The target is MhqR, an HTH-type transcriptional regulator from Bacillus subtilis.

Target sequence: MTEKSLKLFIVLSRAYRSINDHMNKHIHKHGLNPTEFAVLELLYHKGDQPLQQIGDKILLASGSITYVVDKLEQKELLIRKASPTDRRVTFAQITEKGIGLLNDIFPDHAAEIDEMISVLSEEEVEMCTEMLKRVGLNAKQFHNK

Starting minibinder sequence: SDGLSVEEQIQILYEQYKAAVAALEAAGEPDPDPYIQARDNFFFGVLFVLFRKYFGPDDEEQQ

Predicted structure:
């Protein structure tokens, strides 16, 4: 079991890397790097976020979320807002221009992902999705320990 | 493979990672993205070395 579990982890990680590298090329075509895209995507799906939570969720190791937010603000893709309950807390909010850019990117992303996954039959996709979901939910419990 | 041990291959990847980060720091790079890419390159590079070790041509000799 240990060898089979390690093999599964390595194969999953390599598959993710290959898919992600391809999708990052599409992100670059729209004038973003992957970190900028990740920030916009977070705001698009989760709404306004405090800058610190964006940094935590994107797992910025040595950089500053402030620099990435500055770049996106210069591109007019997000704006800063002060928190209504604590003026020392700054929120980032995606703009209409940022939403429009992601709406342009997302259909291309879906089509490319579908093409890469198409080596699997519909039944294989459904089975793989369920298995990975169970593993992911179990792994999530380990974060709370 | 090029005849290097797994440990030697990982050491080379680590030195490449350190050199990439050092170059970014020397340039004063404020963007976190290239630092993340350097770390990812190291991490997935190590996984590739391990994959080749456990599932590469050497497994054929055990049959």
């Amino acid at each position: 079991m240990t060898e089979k579990s390690l093999k599964l982890f390595i194969v999953l990680s390599r598959a993710y890397r290959s898919i992600n590298d391809h999708m990052n090329k599409h992100i670059h075509k729209h004038g973003l790097n992957p970190t900028e895209f990740a920030v916009l995507e977070l705001l698009y799906h989760k709404g306004d976020q405090p800058l610190q939570q964006i940094g935590d969720k994107i797992l910025l190791a040595s950089g500053s979320i402030t620099y990435v937010v500055d770049k996106l603000e210069q591109k007019e893709l997000l704006i800063r807002k002060a928190s209504p309950t604590d003026r020392r807390v700054t929120f980032a909010q995606i703009t209409e221009k940022g939403i429009g850019l992601l709406n342009d990117i997302f259909p291309d992303h879906a089509a490319e992902i579908d093409e890469m996954i198409s080596v699997l039959s519909e039944e294989e996709v459904e089975m793989c999705t369920e298995m990975l979901k169970r593993v992911g939910l179990n792994a999530k419990q380990f974060h709370n320990k | 493979s090029d005849g290097l041990s797994v440990e030697e291959q990982i050491q080379i990847l680590y030195e490449q990672y350190k050199a990439a980060v050092a170059a970014l720091e020397a340039a004063g790079e404020p963007d976190p993205d290239p630092y993340i890419q350097a770390r990812d390159n190291f991490f997935f590079g190590v996984l590739f070395v391990l994959f080749r070790k456990y599932f590469g041509p050497d497994d054929e000799e055990q049959q």

All structures and binding changes described here are predictions from a computational model, and none has been measured.

Step 1 makes two substitutions in the binder, Asp31Gln/Asp40Asn, the first in a loop and the second in helix 2. The starting design cannot be placed reliably on the target, so what these aspartates touch is unknown. The variant ranks lower. It has no reliable placement either, and the cost cannot be assigned to one substitution. The starting design remains the parent, the best design so far on which each step builds.

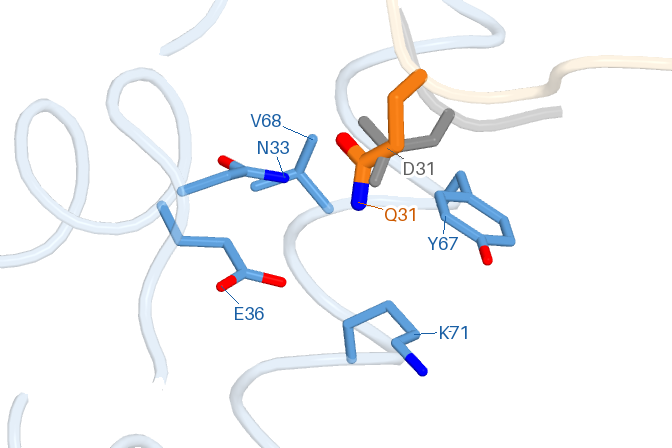
Binder substitution Asp31Gln, with the old side chain in gray, the new one in orange, and target residues Asn33, Glu36, Tyr67, Val68 and Lys71 in blue. Each close-up shows one of several predicted models, with close polar atoms joined by dashes; some don't hold up in repeat predictions, and the text doesn't count them.

Step 2, Pro30Lys/Phe51Tyr, puts a flexible, positively charged residue in the loop and adds a hydroxyl to a ring in helix 2. Neither original residue has known contacts. Predicted affinity stays about the same. The binding mode is still uncertain, and the pair is not kept.

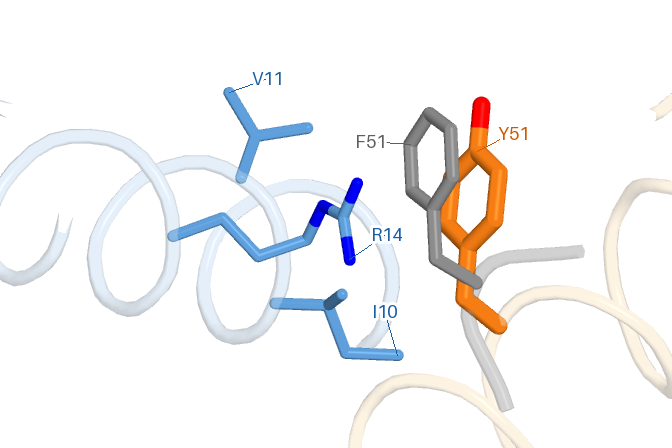
Phe51Tyr on the binder, shown with target residues Ile10, Val11 and Arg14.

Step 3 tries Pro30Lys alone, removing a proline that restricts the loop's backbone. The substitution is predicted to be harmless, with no gain to carry forward. There are no dependable contacts to interpret, but the proline's rigidity seems to matter little here.

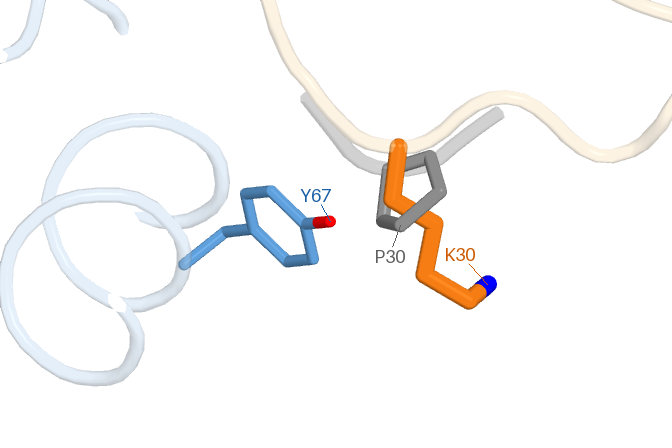
Pro30Lys in the binder's loop, with the target's Tyr67.

In step 4, Leu47Trp/Tyr54Trp places the largest amino acid at two helix 2 positions whose partners are unresolved. Predicted affinity decreases. Two indole rings may be hard to accommodate, although without a trustworthy structure or separate variants neither can be singled out.

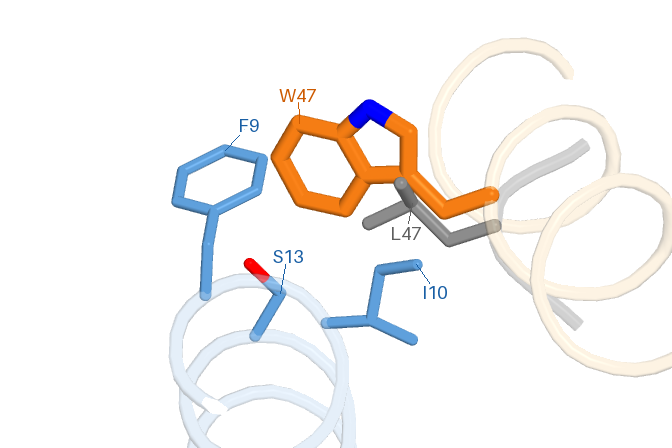
Leu47Trp on the binder, alongside target residues Phe9, Ile10 and Ser13.

Step 5 returns to the loop with Asp31Ser, trading the aspartate, its contacts still unknown, for a small, neutral hydrogen bonder. The design ranks level with the parent and is set aside. Its placement remains unclear, but the result suggests that the negative charge is dispensable.

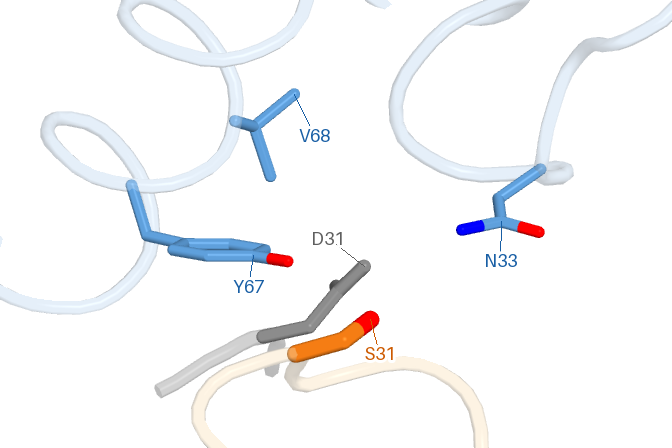
The binder's Asp31Ser substitution, with Asn33, Tyr67 and Val68 of the target.

Step 6, Asp31Val, replaces the same aspartate with a branched, hydrophobic residue. This is predicted to be harmful. No reliable contacts explain why. One possibility is that the loop benefits from a short side chain that can hydrogen bond, as aspartate and serine can and valine cannot.

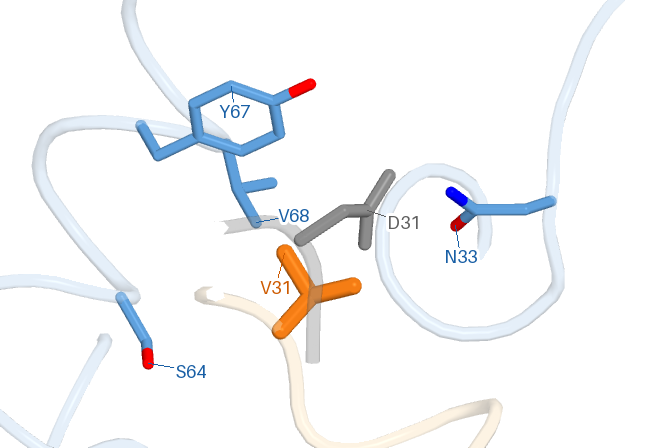
Asp31Val in the binder, with target residues Asn33, Ser64, Tyr67 and Val68.

Step 7 is Asp31Leu, which offers a longer hydrophobic side chain that branches farther from the backbone. It ranks lower than the parent. The complex is again unresolved, but with both leucine and valine disfavored, lost polarity looks a likelier cause than valine's particular shape.

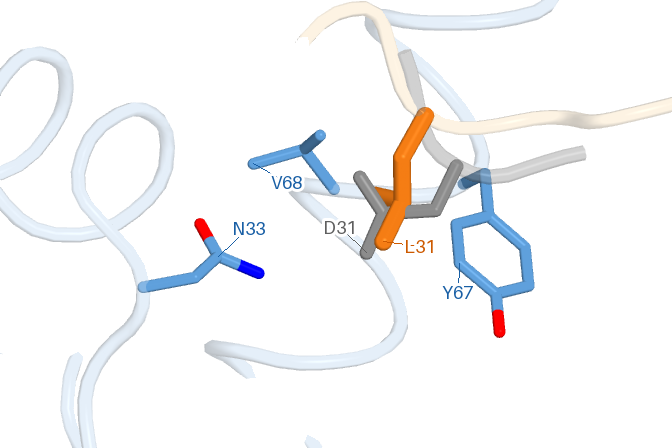
Asp31Leu in the binder's loop, shown with the target's Asn33, Tyr67 and Val68.

Step 8, Arg39Ile/Leu47Tyr, removes a positive charge from helix 2 and adds an aromatic ring two turns along. Neither old residue has an established partner. Predicted affinity decreases, and the binder still lacks a clear placement. Both variants with a large ring at position 47 have now ranked lower, which hints at crowding, though each carries a second substitution that could be responsible.

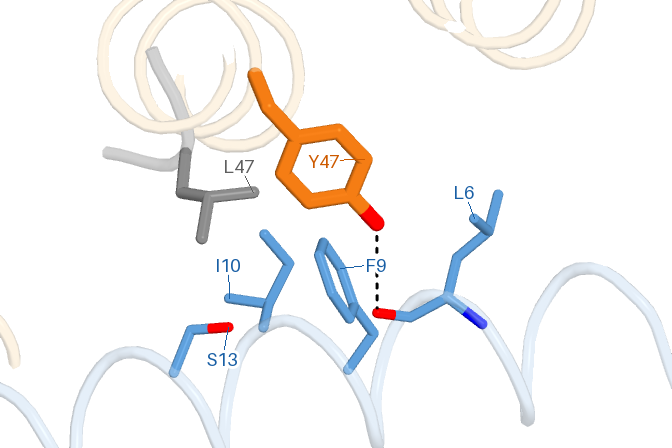
Leu47Tyr on the binder, with target residues Leu6, Phe9, Ile10 and Ser13.

Step 9 tests Phe51Tyr by itself, with the phenylalanine's surroundings still undefined. The ranking hardly moves. The extra hydroxyl alone does not settle the binder onto the target, and the starting design is still the parent.

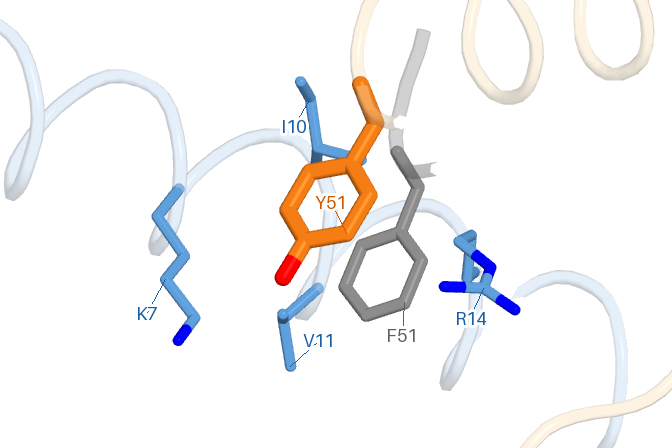
The binder's Phe51Tyr substitution, with Lys7, Ile10, Val11 and Arg14 of the target.

Step 10 is Phe48Asp/Phe51Tyr, changing two phenylalanines about a turn apart in helix 2, neither with assignable contacts. Predicted affinity increases, and this design becomes the parent. The binder now has a credible position on the target: Asp48 forms a salt bridge with target Arg14, while Tyr51 lies against target Lys7, Ile10 and Arg14. Since Phe51Tyr alone made no difference, the gain points to Asp48, at least with the tyrosine present. A carboxylate facing an arginine plausibly helps fix the helix in one register, which a strip of hydrophobic residues may do less precisely.

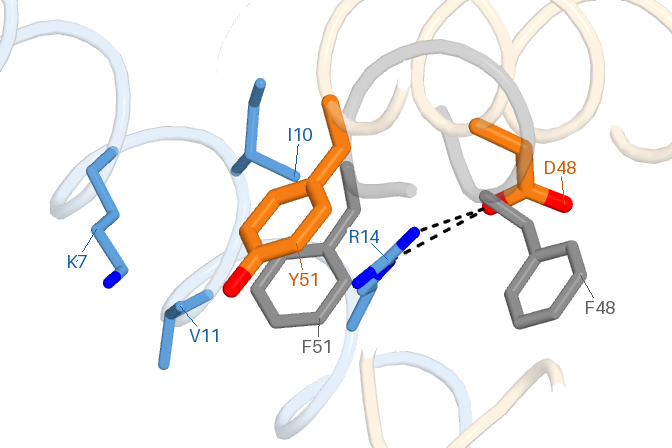
Phe48Asp/Phe51Tyr on the binder, with target residues Lys7, Ile10, Val11 and Arg14.

Step 11, Asp58Gln/Glu60Asp, moves to the far end of helix 2. In the parent, Asp58 makes a salt bridge with target Arg14, and Glu60 only grazes that arginine. Predicted affinity is essentially unchanged, so the parent stays. Neither new residue keeps a consistent contact with the target. The lost bridge apparently contributes little, perhaps because the binder's Asp48 already supplies a partner for the same charge.

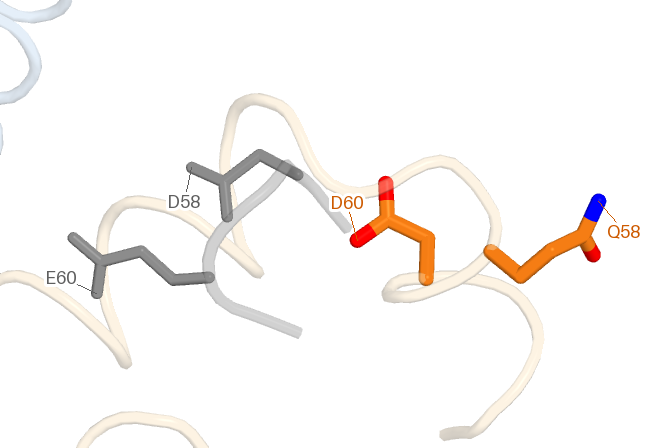
Asp58Gln/Glu60Asp, with the old binder overlaid on the new pose and no target residue near enough to draw.

In step 12, Asp33Glu lengthens an acidic side chain near the start of helix 2, where the aspartate hydrogen bonds to both the backbone and side chain of target Thr35. The change is predicted to be harmless and is not adopted. Glutamate keeps those bonds and also rests against target Asn33, so this site seems to have room for the extra methylene without rewarding it.

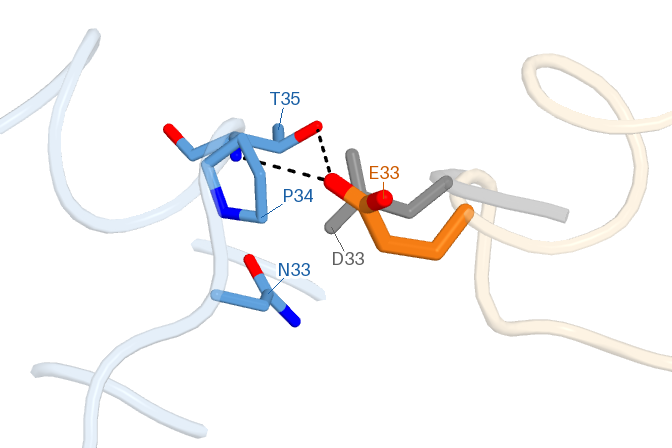
Binder substitution Asp33Glu, with the target's Asn33, Pro34 and Thr35.

Step 13, Asp40Tyr/Asp48Trp, exchanges two helix 2 acids for aromatics. Asp40 only brushes target Arg17, while Asp48 holds the salt bridge to target Arg14. The variant ranks about the same as the parent and is not kept. Tyr40 lies along target Arg17 and Asp21, hydrogen bonding to Asn20, Asp21 and the backbone of Arg17. Trp48 leans on target Arg14 but cannot form the salt bridge. A gain at one position may be offsetting a loss at the other, though this pair alone cannot show that.

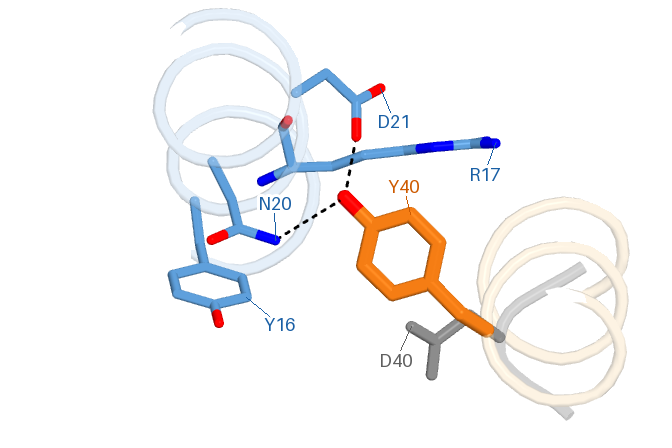
Asp40Tyr on the binder, with target residues Tyr16, Arg17, Asn20 and Asp21.

Step 14, Asp33Leu/Asn41Gln, alters two hydrogen-bonding residues of helix 2: Asp33 bonds to target Thr35, and Asn41 to target Arg17. Predicted affinity holds steady, leaving the parent in place. Leu33 gives up the hydrogen bonds and sits against target Asn33 and Pro34, while Gln41 finds no lasting partner. Either those polar contacts are worth little, or the leucine's packing makes up for them.

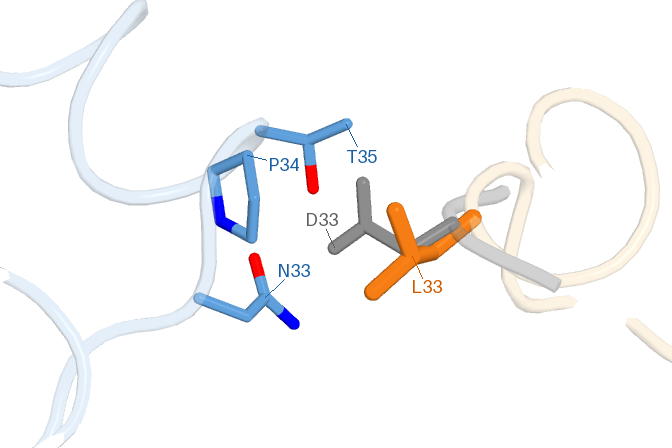
The binder's Asp33Leu substitution, shown with target residues Asn33, Pro34 and Thr35.

Step 15, Leu47Val, removes one carbon from a side chain in the middle of helix 2, where the leucine touches target Ile10. Predicted affinity increases greatly, and the variant becomes the parent. Although smaller, valine contacts Ser13 and Arg14 of the target as well as Ile10. Its neighbors adjust too: binder Phe44 meets target Tyr16, binder Leu50 reaches target Ile10, and binder Tyr54 picks up target Lys7. Some contacts disappear, including the bridge from binder Asp58 to target Arg14 that already looked dispensable. The likely explanation is that a shorter side chain lets the two helices fit together more closely. That would also agree with the lower ranking of the pairs containing tryptophan or tyrosine here.

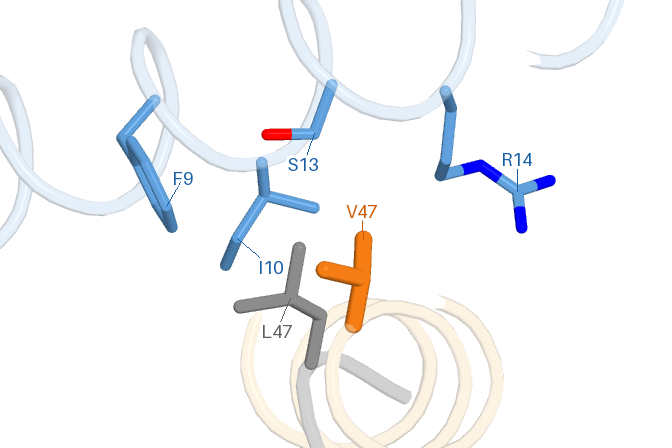
Leu47Val on the binder, with Phe9, Ile10, Ser13 and Arg14 of the target.

Step 16 applies Pro30Lys to this new parent, in which the loop proline rests against target Tyr67. There is no appreciable change in predicted affinity, and the proline stays. Lysine touches the same tyrosine, suggesting that either side chain can provide this contact. Next door, binder Asp31 gains a salt bridge to target Lys71 but also comes near the like charge of target Glu36, effects that may cancel.

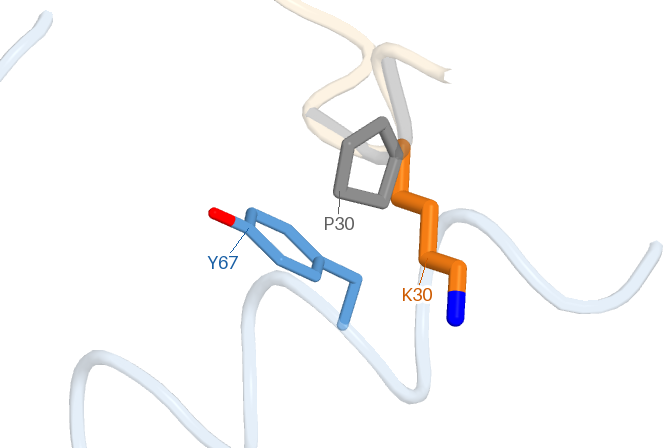
Binder substitution Pro30Lys, shown beside target Tyr67.

Step 17 makes Asp40Tyr on its own, replacing the helix 2 aspartate that makes only glancing contact with target Arg17. The substitution is predicted to be helpful and is carried forward. The tyrosine again stretches along target Arg17 and Asp21, with hydrogen bonds to Asn20, Asp21 and the Arg17 backbone. Binder Asp48, retained this time, adds a salt bridge to target Arg17. Tyrosine probably suits this patch because its ring can cover the arginine's long side chain while its hydroxyl reaches polar groups beyond. The result also supports the idea that Asp48Trp masked a benefit in step 13, although the parents differ at position 47.

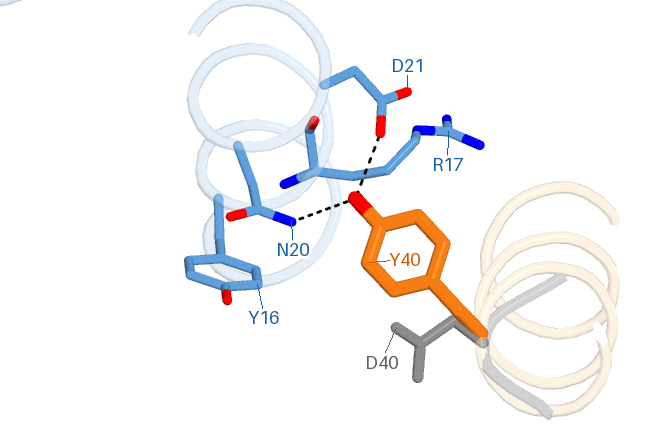
Asp40Tyr in the binder's helix 2, with the target's Tyr16, Arg17, Asn20 and Asp21.

The best design overall carries Asp40Tyr/Leu47Val/Phe48Asp/Phe51Tyr. It ranks far higher than the starting design, and its interface is predicted with moderate confidence.

Final sequence: SDGLSVEEQIQILYEQYKAAVAALEAAGEPDPDPYIQARYNFFFGVVDVLYRKYFGPDDEEQQ

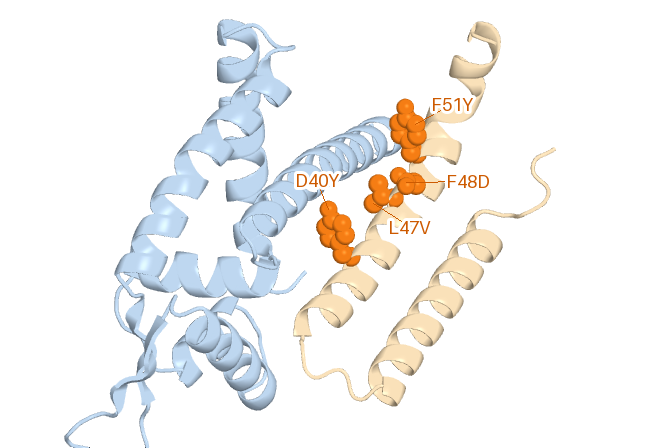
The whole final complex, with the target in pale blue, the binder in pale orange, and side chains that differ from the start as orange spheres.

The predictions favor a binder that lays one helix closely along the target helix running from Glu3 to Asp21. The hydrophobic center is target Ile10, surrounded by binder Val47, Leu50, Tyr51, Tyr54 and Phe55, while binder Phe44 extends the packing to target Ser13, Tyr16 and Arg17. Position 47 does best with a compact hydrophobic side chain. Position 48 favors an acid that can pair with target Arg14 and Arg17, and position 40 favors tyrosine, which combines packing with hydrogen bonds to target Asn20 and Asp21. The ring at position 51 is part of the interface, but its hydroxyl shows no benefit alone.

Binder residues 30 to 33 form a second, more tolerant patch around target Asn33, Thr35, Leu60, Ser64, Tyr67 and Val68. Its sensitive spot is position 31, where the predictions prefer a short polar residue such as aspartate or serine, consistent with the final design's hydrogen bond from Asp31 to target Asn33. They argue against valine or leucine there and, more tentatively because those substitutions came in pairs, against large aromatics at position 47 or giving up the acid at position 48.